Side-chain replacements in a minibinder against a DUF6933 domain protein

The binder covers a largely helical surface of a DUF6933 domain-containing protein from Chloroflexota, along with neighboring strands and loops. All structures and binding effects described here are computed, not measured.

Target sequence: MITLRCTRKLQKYLGVSFVENPDSPKAKLGDWYTNFIPTLSGDIIIFVSEKTLLMVAIPVWEADKLLPMFGFRVVNLLKMIGVAQEVIDKEIKHYSEIQFAKTASRSILGTMNEIAYHLQYKAEYAKKKEDFSLSNIELEMSNYLWKSLDYRYPSDIAKEILYLSYLH

Starting binder, 77 residues: RKLSATEFLKLMLAFMRQLQKALKKKNRKARKELAKEFLRLFSSFDGAEAFREFDAVYFFGGPDSPEEILAALERDD

In silico complex, binder last:
């Protein structure tokens, strides 16, 4: 079970109900914060791991389509940053169900706003279809130096957490 | 092996059709097991190129559904 910590704006858009007291996450990347990002070329939903600040993004679709696209992008990002296949398989099995809850961190909301600005900029300046890739932006942000991570990369934090938890 | 954008969309559309059947039957267990199966299957492929092509079609083609995106990608093949 994944808890998506959803902004009120996105909650209204998706028409979903919040769980009031979600259990502690079993997935080692923790809860994911999610928000709606309008762009000139189309609307995007972003997802930010509370534990790592890894970011994945999807086009806005109906709520019942979020799980396949979210899960697929998480798998793809973990492959792109070089996480071992057996570790990916252990993490992603928690992603078969989702529930929604309110946001609880101003720091992560601030991070999502900075990512949103970056996404909007990339979408605005893409002139050819080969110039735009959410996957490239996901990978780029996984190697962004965040002050809130003591200037460590999200990709390095993610590998550390996942390998400590799943490899023996 | 790499997963083409067409193969990815076909995988996703097959999943969405099976998911819709499970939703109509209100079968939470079947829905959960279906999601596990498709996530594990996708995990066995390299999907990076498929996502790049999917993103490009979405932002430049403007289709509103997976079926329309698949049709656009098949025209570009």
């Amino acid at each position: 079970m994944i808890t998506l910590r959803c902004t009120r704006k996105l909650q209204k858009y998706l028409g979903v109900s919040f769980v009031e007291n979600p259990d502690s996450p079993k997935a080692k990347l923790g809860d994911w914060y999610t928000n709606f990002i309008p762009t000139l070329s189309g609307d995007i939903i972003i997802f930010v791991s509370e534990k790592t600040l890894l970011m994945v993004a999807i086009p806005v679709w109906e709520a019942d389509k979020l799980l396949p696209m979210f899960g697929f992008r998480v798998v793809n990002l973990l492959k792109m940053i070089g996480v071992a296949q057996e570790v990916i398989d252990k993490e992603i099995k928690h992603y078969s169900e989702i529930q929604f809850a309110k946001t609880a961190s101003r720091s992560i909301l601030g991070t999502m706003n900075e990512i949103a600005y970056h996404l909007q900029y990339k979408a605005e300046y893409a002139k050819k279809k080969e110039d735009f890739s959410l996957s490239n932006i996901e990978l780029e942000m996984s190697n962004y130096l965040w002050k809130s991570l003591d200037y460590r990369y999200p990709s390095d934090i993610a590998k550390e957490i996942l390998y400590l938890s799943y490899l023996h | 092996r790499k997963l083409s954008a067409t193969e990815f969309l076909k995988l996703m559309l097959a999943f969405m059709r099976q998911l819709q059947k499970a939703l109509k039957k209100k079968n939470r267990k079947a829905r959960k097991e279906l999601a596990k199966e498709f996530l594990r299957l996708f995990s066995s492929f390299d999907g990076a190129e498929a996502f790049r092509e999917f993103d490009a079609v979405y932002f430049f083609g403007g289709p509103d559904s997976p079926e329309e995106i698949l049709a656009a990608l098949e025209r570009d093949d």

Each mutant is built from, and compared with, the best design so far, initially the starting binder. Replacements always refer to binder residues.

(1) F54R, placed in the starting design, shifts predicted binding very unfavorably. In helix 3, F54 rests against target P59, W61 and M69, whereas the arginine mutant cannot be positioned reliably. This nonpolar patch probably tolerates a charge poorly.

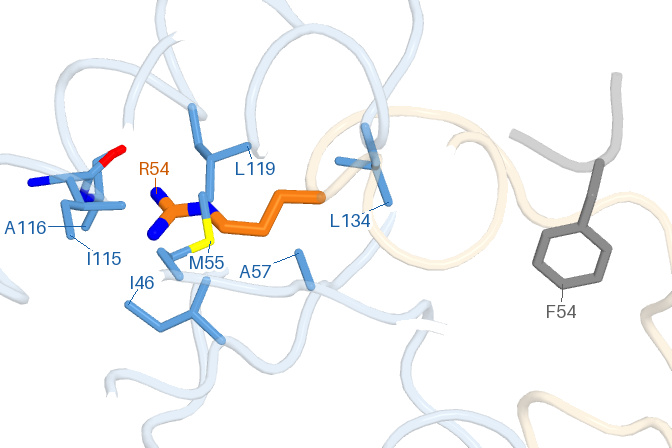
F54R laid onto the earlier design's pose near target I46, M55 and L134, with the old side chain gray, the new one orange and target residues blue. The close-ups each come from a single predicted structure, whose polar contacts are dashed; the text goes by what most predictions agree on, which may be fewer bonds.

(2) The modelled interaction of the F42L, S43L, F59T mutant loses much of its strength, and its binding mode is uncertain. In helix 2, F42 originally contacts target F72 and V75, and S43 hydrogen-bonds to target K79, Q85 and D89. In helix 3, F59 lies among target S41, G42, I44, F132 and L134. Lost hydrogen bonding or lost aromatic bulk could each contribute.

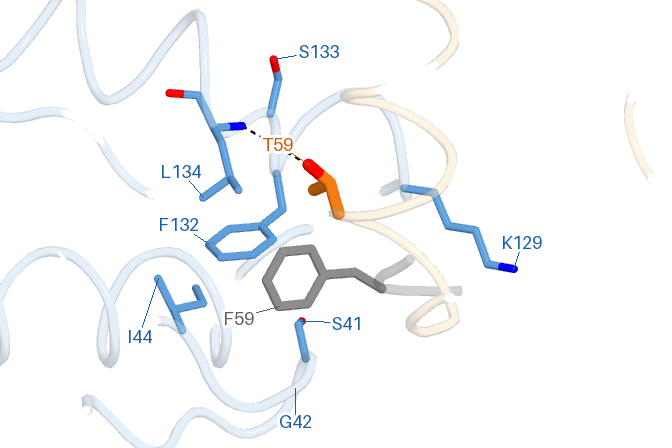
F59T with target S41, G42, I44, F132 and L134.

(3) For L23W, the prediction is a loss of affinity. L23, in helix 1, only grazes target D64, and the mutant has no dependable placement. So marginal a contact does not explain the loss.

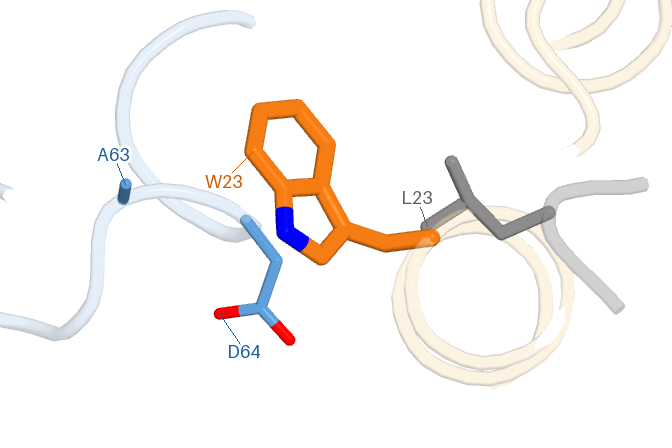
L23W with target A63 and D64.

(4) S44K shifts computed binding sharply for the worse. S44, in helix 2, has no persistent target contact, yet with lysine the complex is no longer modelled with confidence. The contacts offer no explanation.

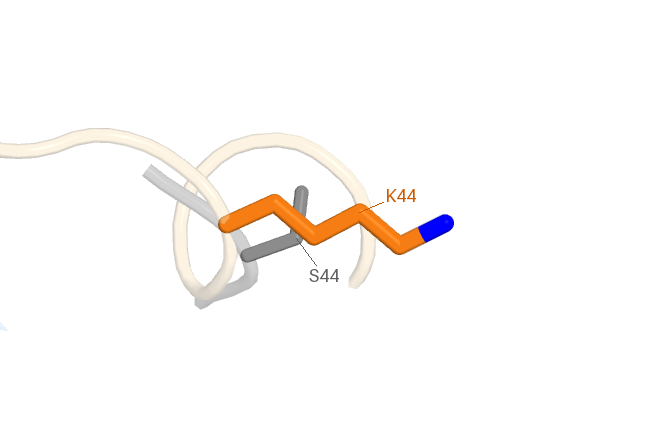
S44K, with no target residue close enough to be drawn.

(5) The L23F, K36R, S43E mutant makes a far weaker predicted interaction, with no settled orientation. Beforehand, L23 skims target D64, K36 in helix 2 touches target S96, and S43 hydrogen-bonds to target Q85 and D89. Glutamate may be repelled by that aspartate, but its effect is not isolated.

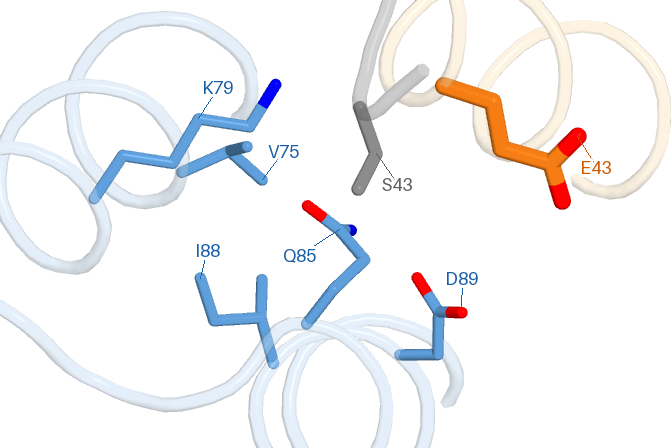
S43E with target V75, K79, Q85 and D89.

(6) For A35Q, F54L and S65T together, the predicted outcome is a gain of affinity. In helix 2, A35 touches only target S96; glutamine also reaches target L67 and hydrogen-bonds to the backbone of target Y95. L54 stays nonpolar but lacks the steady contacts of F54, and loop position 65 has none before or after. The longer, polar reach of Q35 is a plausible but unproven cause. All three replacements are carried forward.

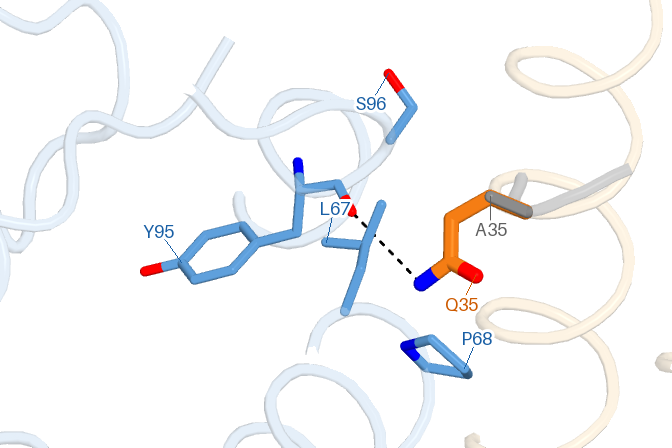
A35Q with target L67, P68, Y95 and S96.

(7) F8K, placed in the best design so far, moves predicted binding in a strongly unfavorable direction. F8, in helix 1, sits against target M69 and F72, while the lysine mutant cannot be docked convincingly. A charged group is probably a poor partner for these hydrophobic side chains.

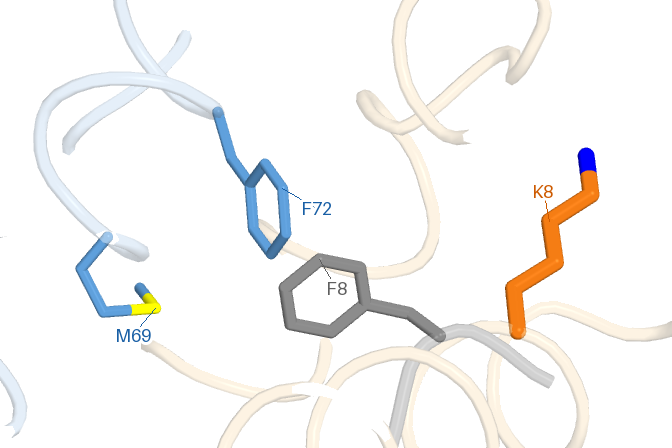
F8K with target M69 and F72.

(8) The computed interaction of the Q35S, F51Y, F59R mutant is much weaker, and its geometry is unresolved. Serine shortens the side chain that reaches target L67 and Y95. Tyrosine adds a hydroxyl where F51, in helix 3, meets target F72, R73 and N76. Arginine puts a charge where F59 contacts target I44, F132 and L134. Any of these could be responsible.

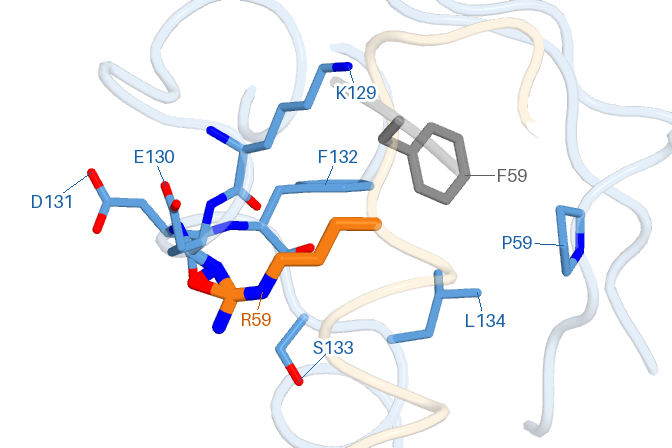
F59R with target P59, K129, F132 and L134.

(9) For K32V, L39M and D55K, a large loss of affinity is predicted, with no trustworthy model of the complex. In helix 2, K32 originally contacts target E97, and L39 nestles against target G71, F72, I92 and Y95. In helix 3, D55 forms a salt bridge with target R73 and hydrogen-bonds to the backbone of target L134 and S135. Reversing that charge is a likely culprit, though it is not tested alone.

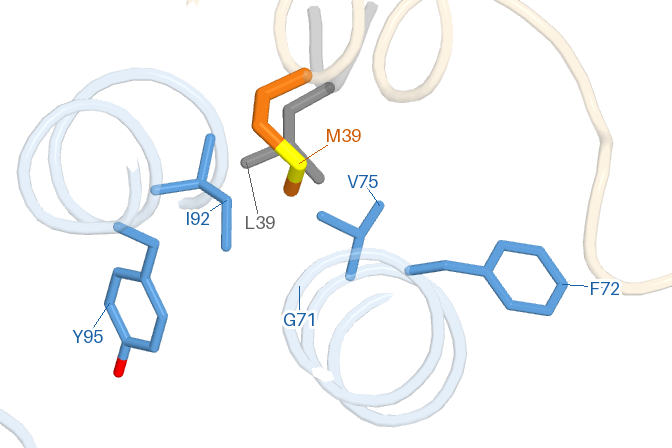
L39M with target G71, F72, I92 and Y95.

(10) D55E shifts modelled binding unfavorably. Glutamate keeps the salt bridge to target R73 and the hydrogen bond to target L134, but not the one to target S135. Binder F8 loses target M69, while binder K32 gains a salt bridge to target E97 and binder Y58 a hydrogen bond to the backbone of target V60. With the charge unchanged, the shorter aspartate seems simply to fit better.

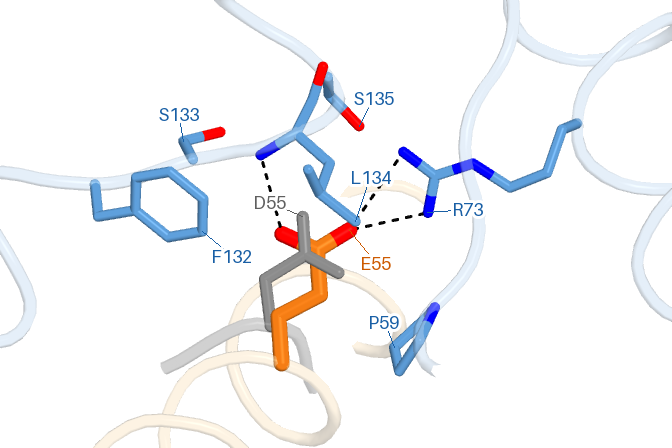
D55E with target R73, L134 and S135.

(11) The M16Q mutant roughly keeps the predicted strength of the best design so far. Methionine and glutamine both lie against target K65 from helix 1, suggesting that a polar side chain of similar length serves equally well. The replacement is not retained.

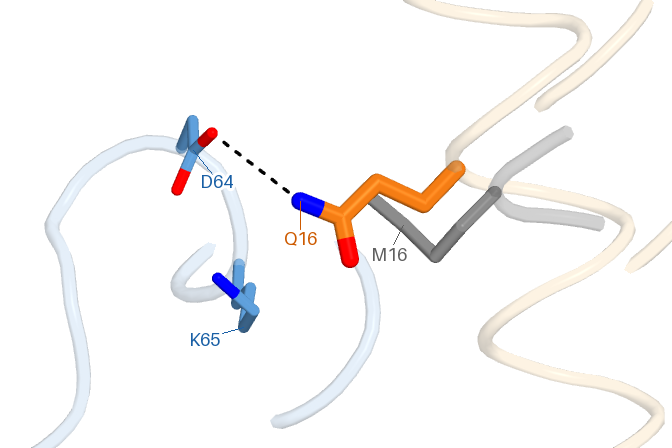
M16Q with target D64 and K65.

(12) For R40L, the computed outcome is a gain of affinity. R40, in helix 2, just brushes target I92, whereas leucine settles against target D89 and K93; binder K36 loses its contact with target S96. Leucine may cover the aliphatic parts of those charged side chains while removing a positive charge near target K93. R40L is carried forward.

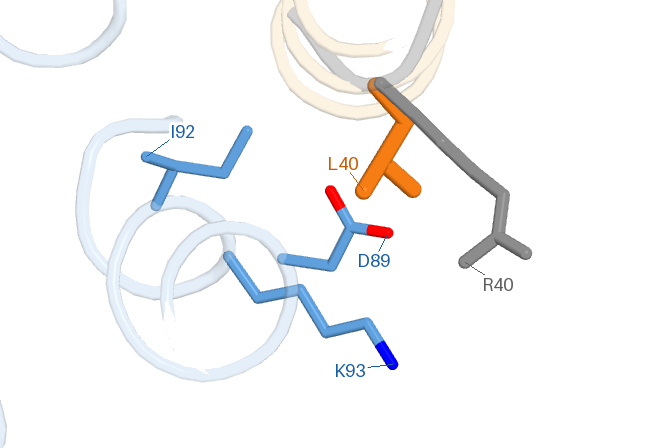
R40L with target D89, I92 and K93.

(13) F8Y, K32E and S43H together shift predicted binding far downward and leave the binder's position in doubt. They add a hydroxyl to the ring touching target F72, place an acid beside target E97, and substitute a bulky ring for the serine bonded to target Q85 and D89. Each is a plausible liability.

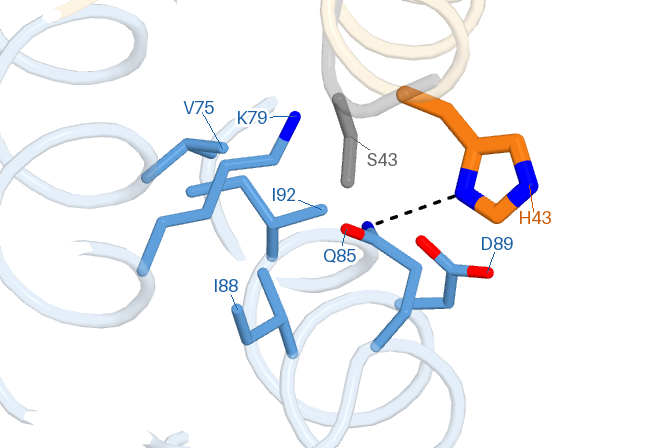
S43H with target K79, Q85, D89 and I92.

(14) The modelled interaction of the K32Y, R52N, P66L mutant loses strength. Y32 adds target S96 to the contact with target E97. In helix 3, N52 hydrogen-bonds to target S133, which R52 hardly reaches, and in helix 4, L66 meets target W61 as proline does. However, binder D55 loses its hydrogen bonds to target L134 and S135, and binder E67 approaches the like-charged target E62. These indirect costs may outweigh the new contacts.

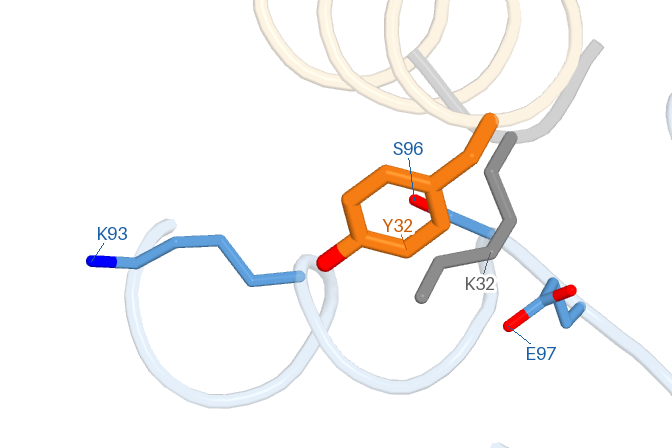
K32Y with target K93, S96 and E97.

(15) For K32Q, essentially no change in affinity is predicted. Glutamine touches target E97 as lysine does, and binder Y58 gains contact with target W61. The positive charge at position 32 thus appears dispensable. The best design so far stands.

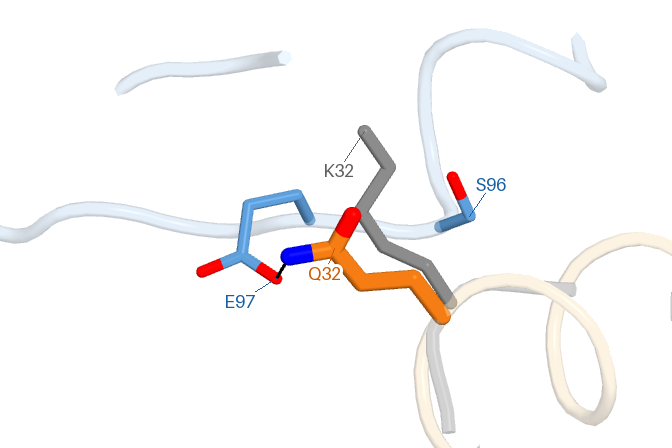
K32Q with target S96 and E97.

(16) K32A, F42L and D64R together shift predicted binding favorably. A32 still touches target E97, and L42 still touches target F72. Binder D64, in a loop, scarcely meets target W61; R64 hydrogen-bonds to the backbone of target S41 and, through its own backbone, to target W61. Binder L3 and L54 gain target F72 and W61, respectively, while binder L39 loses target F72 and binder D55 its bond to target S135. The bonds made by R64 may account for the gain, but no mutant isolates them. All three replacements are kept.

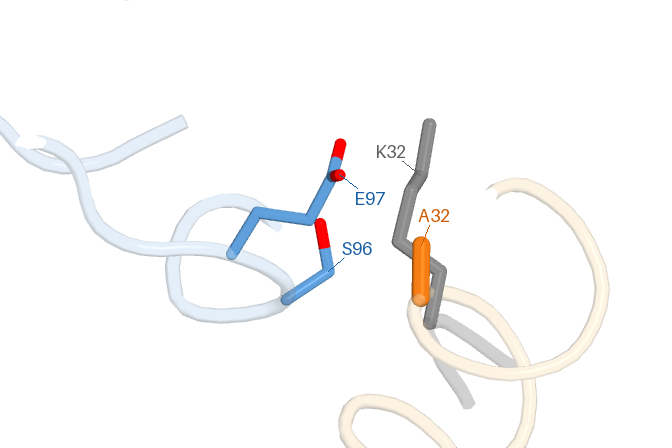
K32A with target S96 and E97.

(17) The S44K, F45V, F51K mutant makes a much weaker computed interaction. Binder position 44 trades a glancing contact with target K79 for one with target Q85, and V45 lacks the backbone hydrogen bond from the loop residue F45 to target K79. K51 retains the neighbors of F51 and forms a salt bridge with target E138, but brings a positive charge close to target R73. Binder L3, S43 and L54 also lose nonpolar contacts. Repulsion and looser packing may contribute, although S44K alone is already strongly unfavorable in mutant 4.

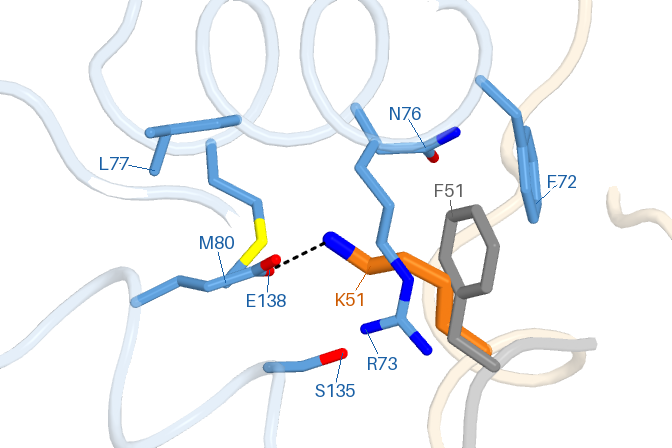
F51K with target F72, R73, N76 and E138.

The best design overall is mutant 16, carrying K32A, A35Q, R40L, F42L, F54L, D64R and S65T. Its interface is modelled with confidence, and its predicted binding is far better than that of the starting design.

Final sequence: RKLSATEFLKLMLAFMRQLQKALKKKNRKARAELQKEFLLLLSSFDGAEAFRELDAVYFFGGPRTPEEILAALERDD

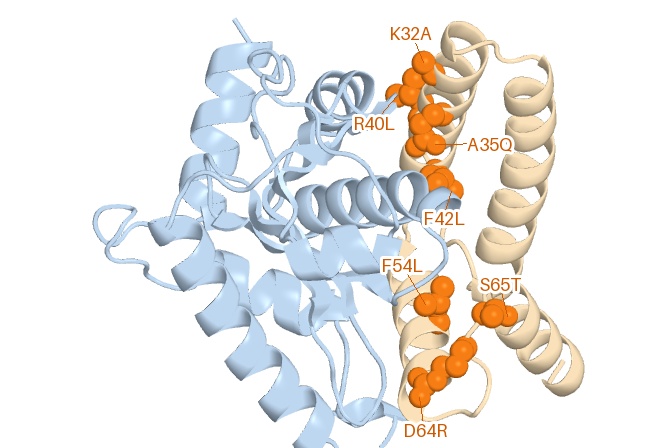
The final complex, with the target pale blue, the binder pale orange and side chains that differ from the start as orange spheres.

The predictions favor a binder that covers target W61, P68, M69 and F72 with nonpolar side chains, here binder F8, M12, F15, L39, L42, F51 and L54. Binder F59 and F60 extend this cover to the loop around target F132. The favored polar anchors are aspartate at binder position 55, facing target R73, and serine at 43, facing target Q85 and D89, although the latter is only ever replaced in combination. At the rim, the predictions favor leucine at binder position 40 and, as parts of combined changes, glutamine at 35 and arginine at 64, both bonding to target backbone. Binder positions 16 and 32 accept glutamine with little predicted effect. Replacements to avoid, by these predictions, are a positive charge at binder position 8 or 54, lysine at 44, tryptophan at 23 and the longer acid at 55.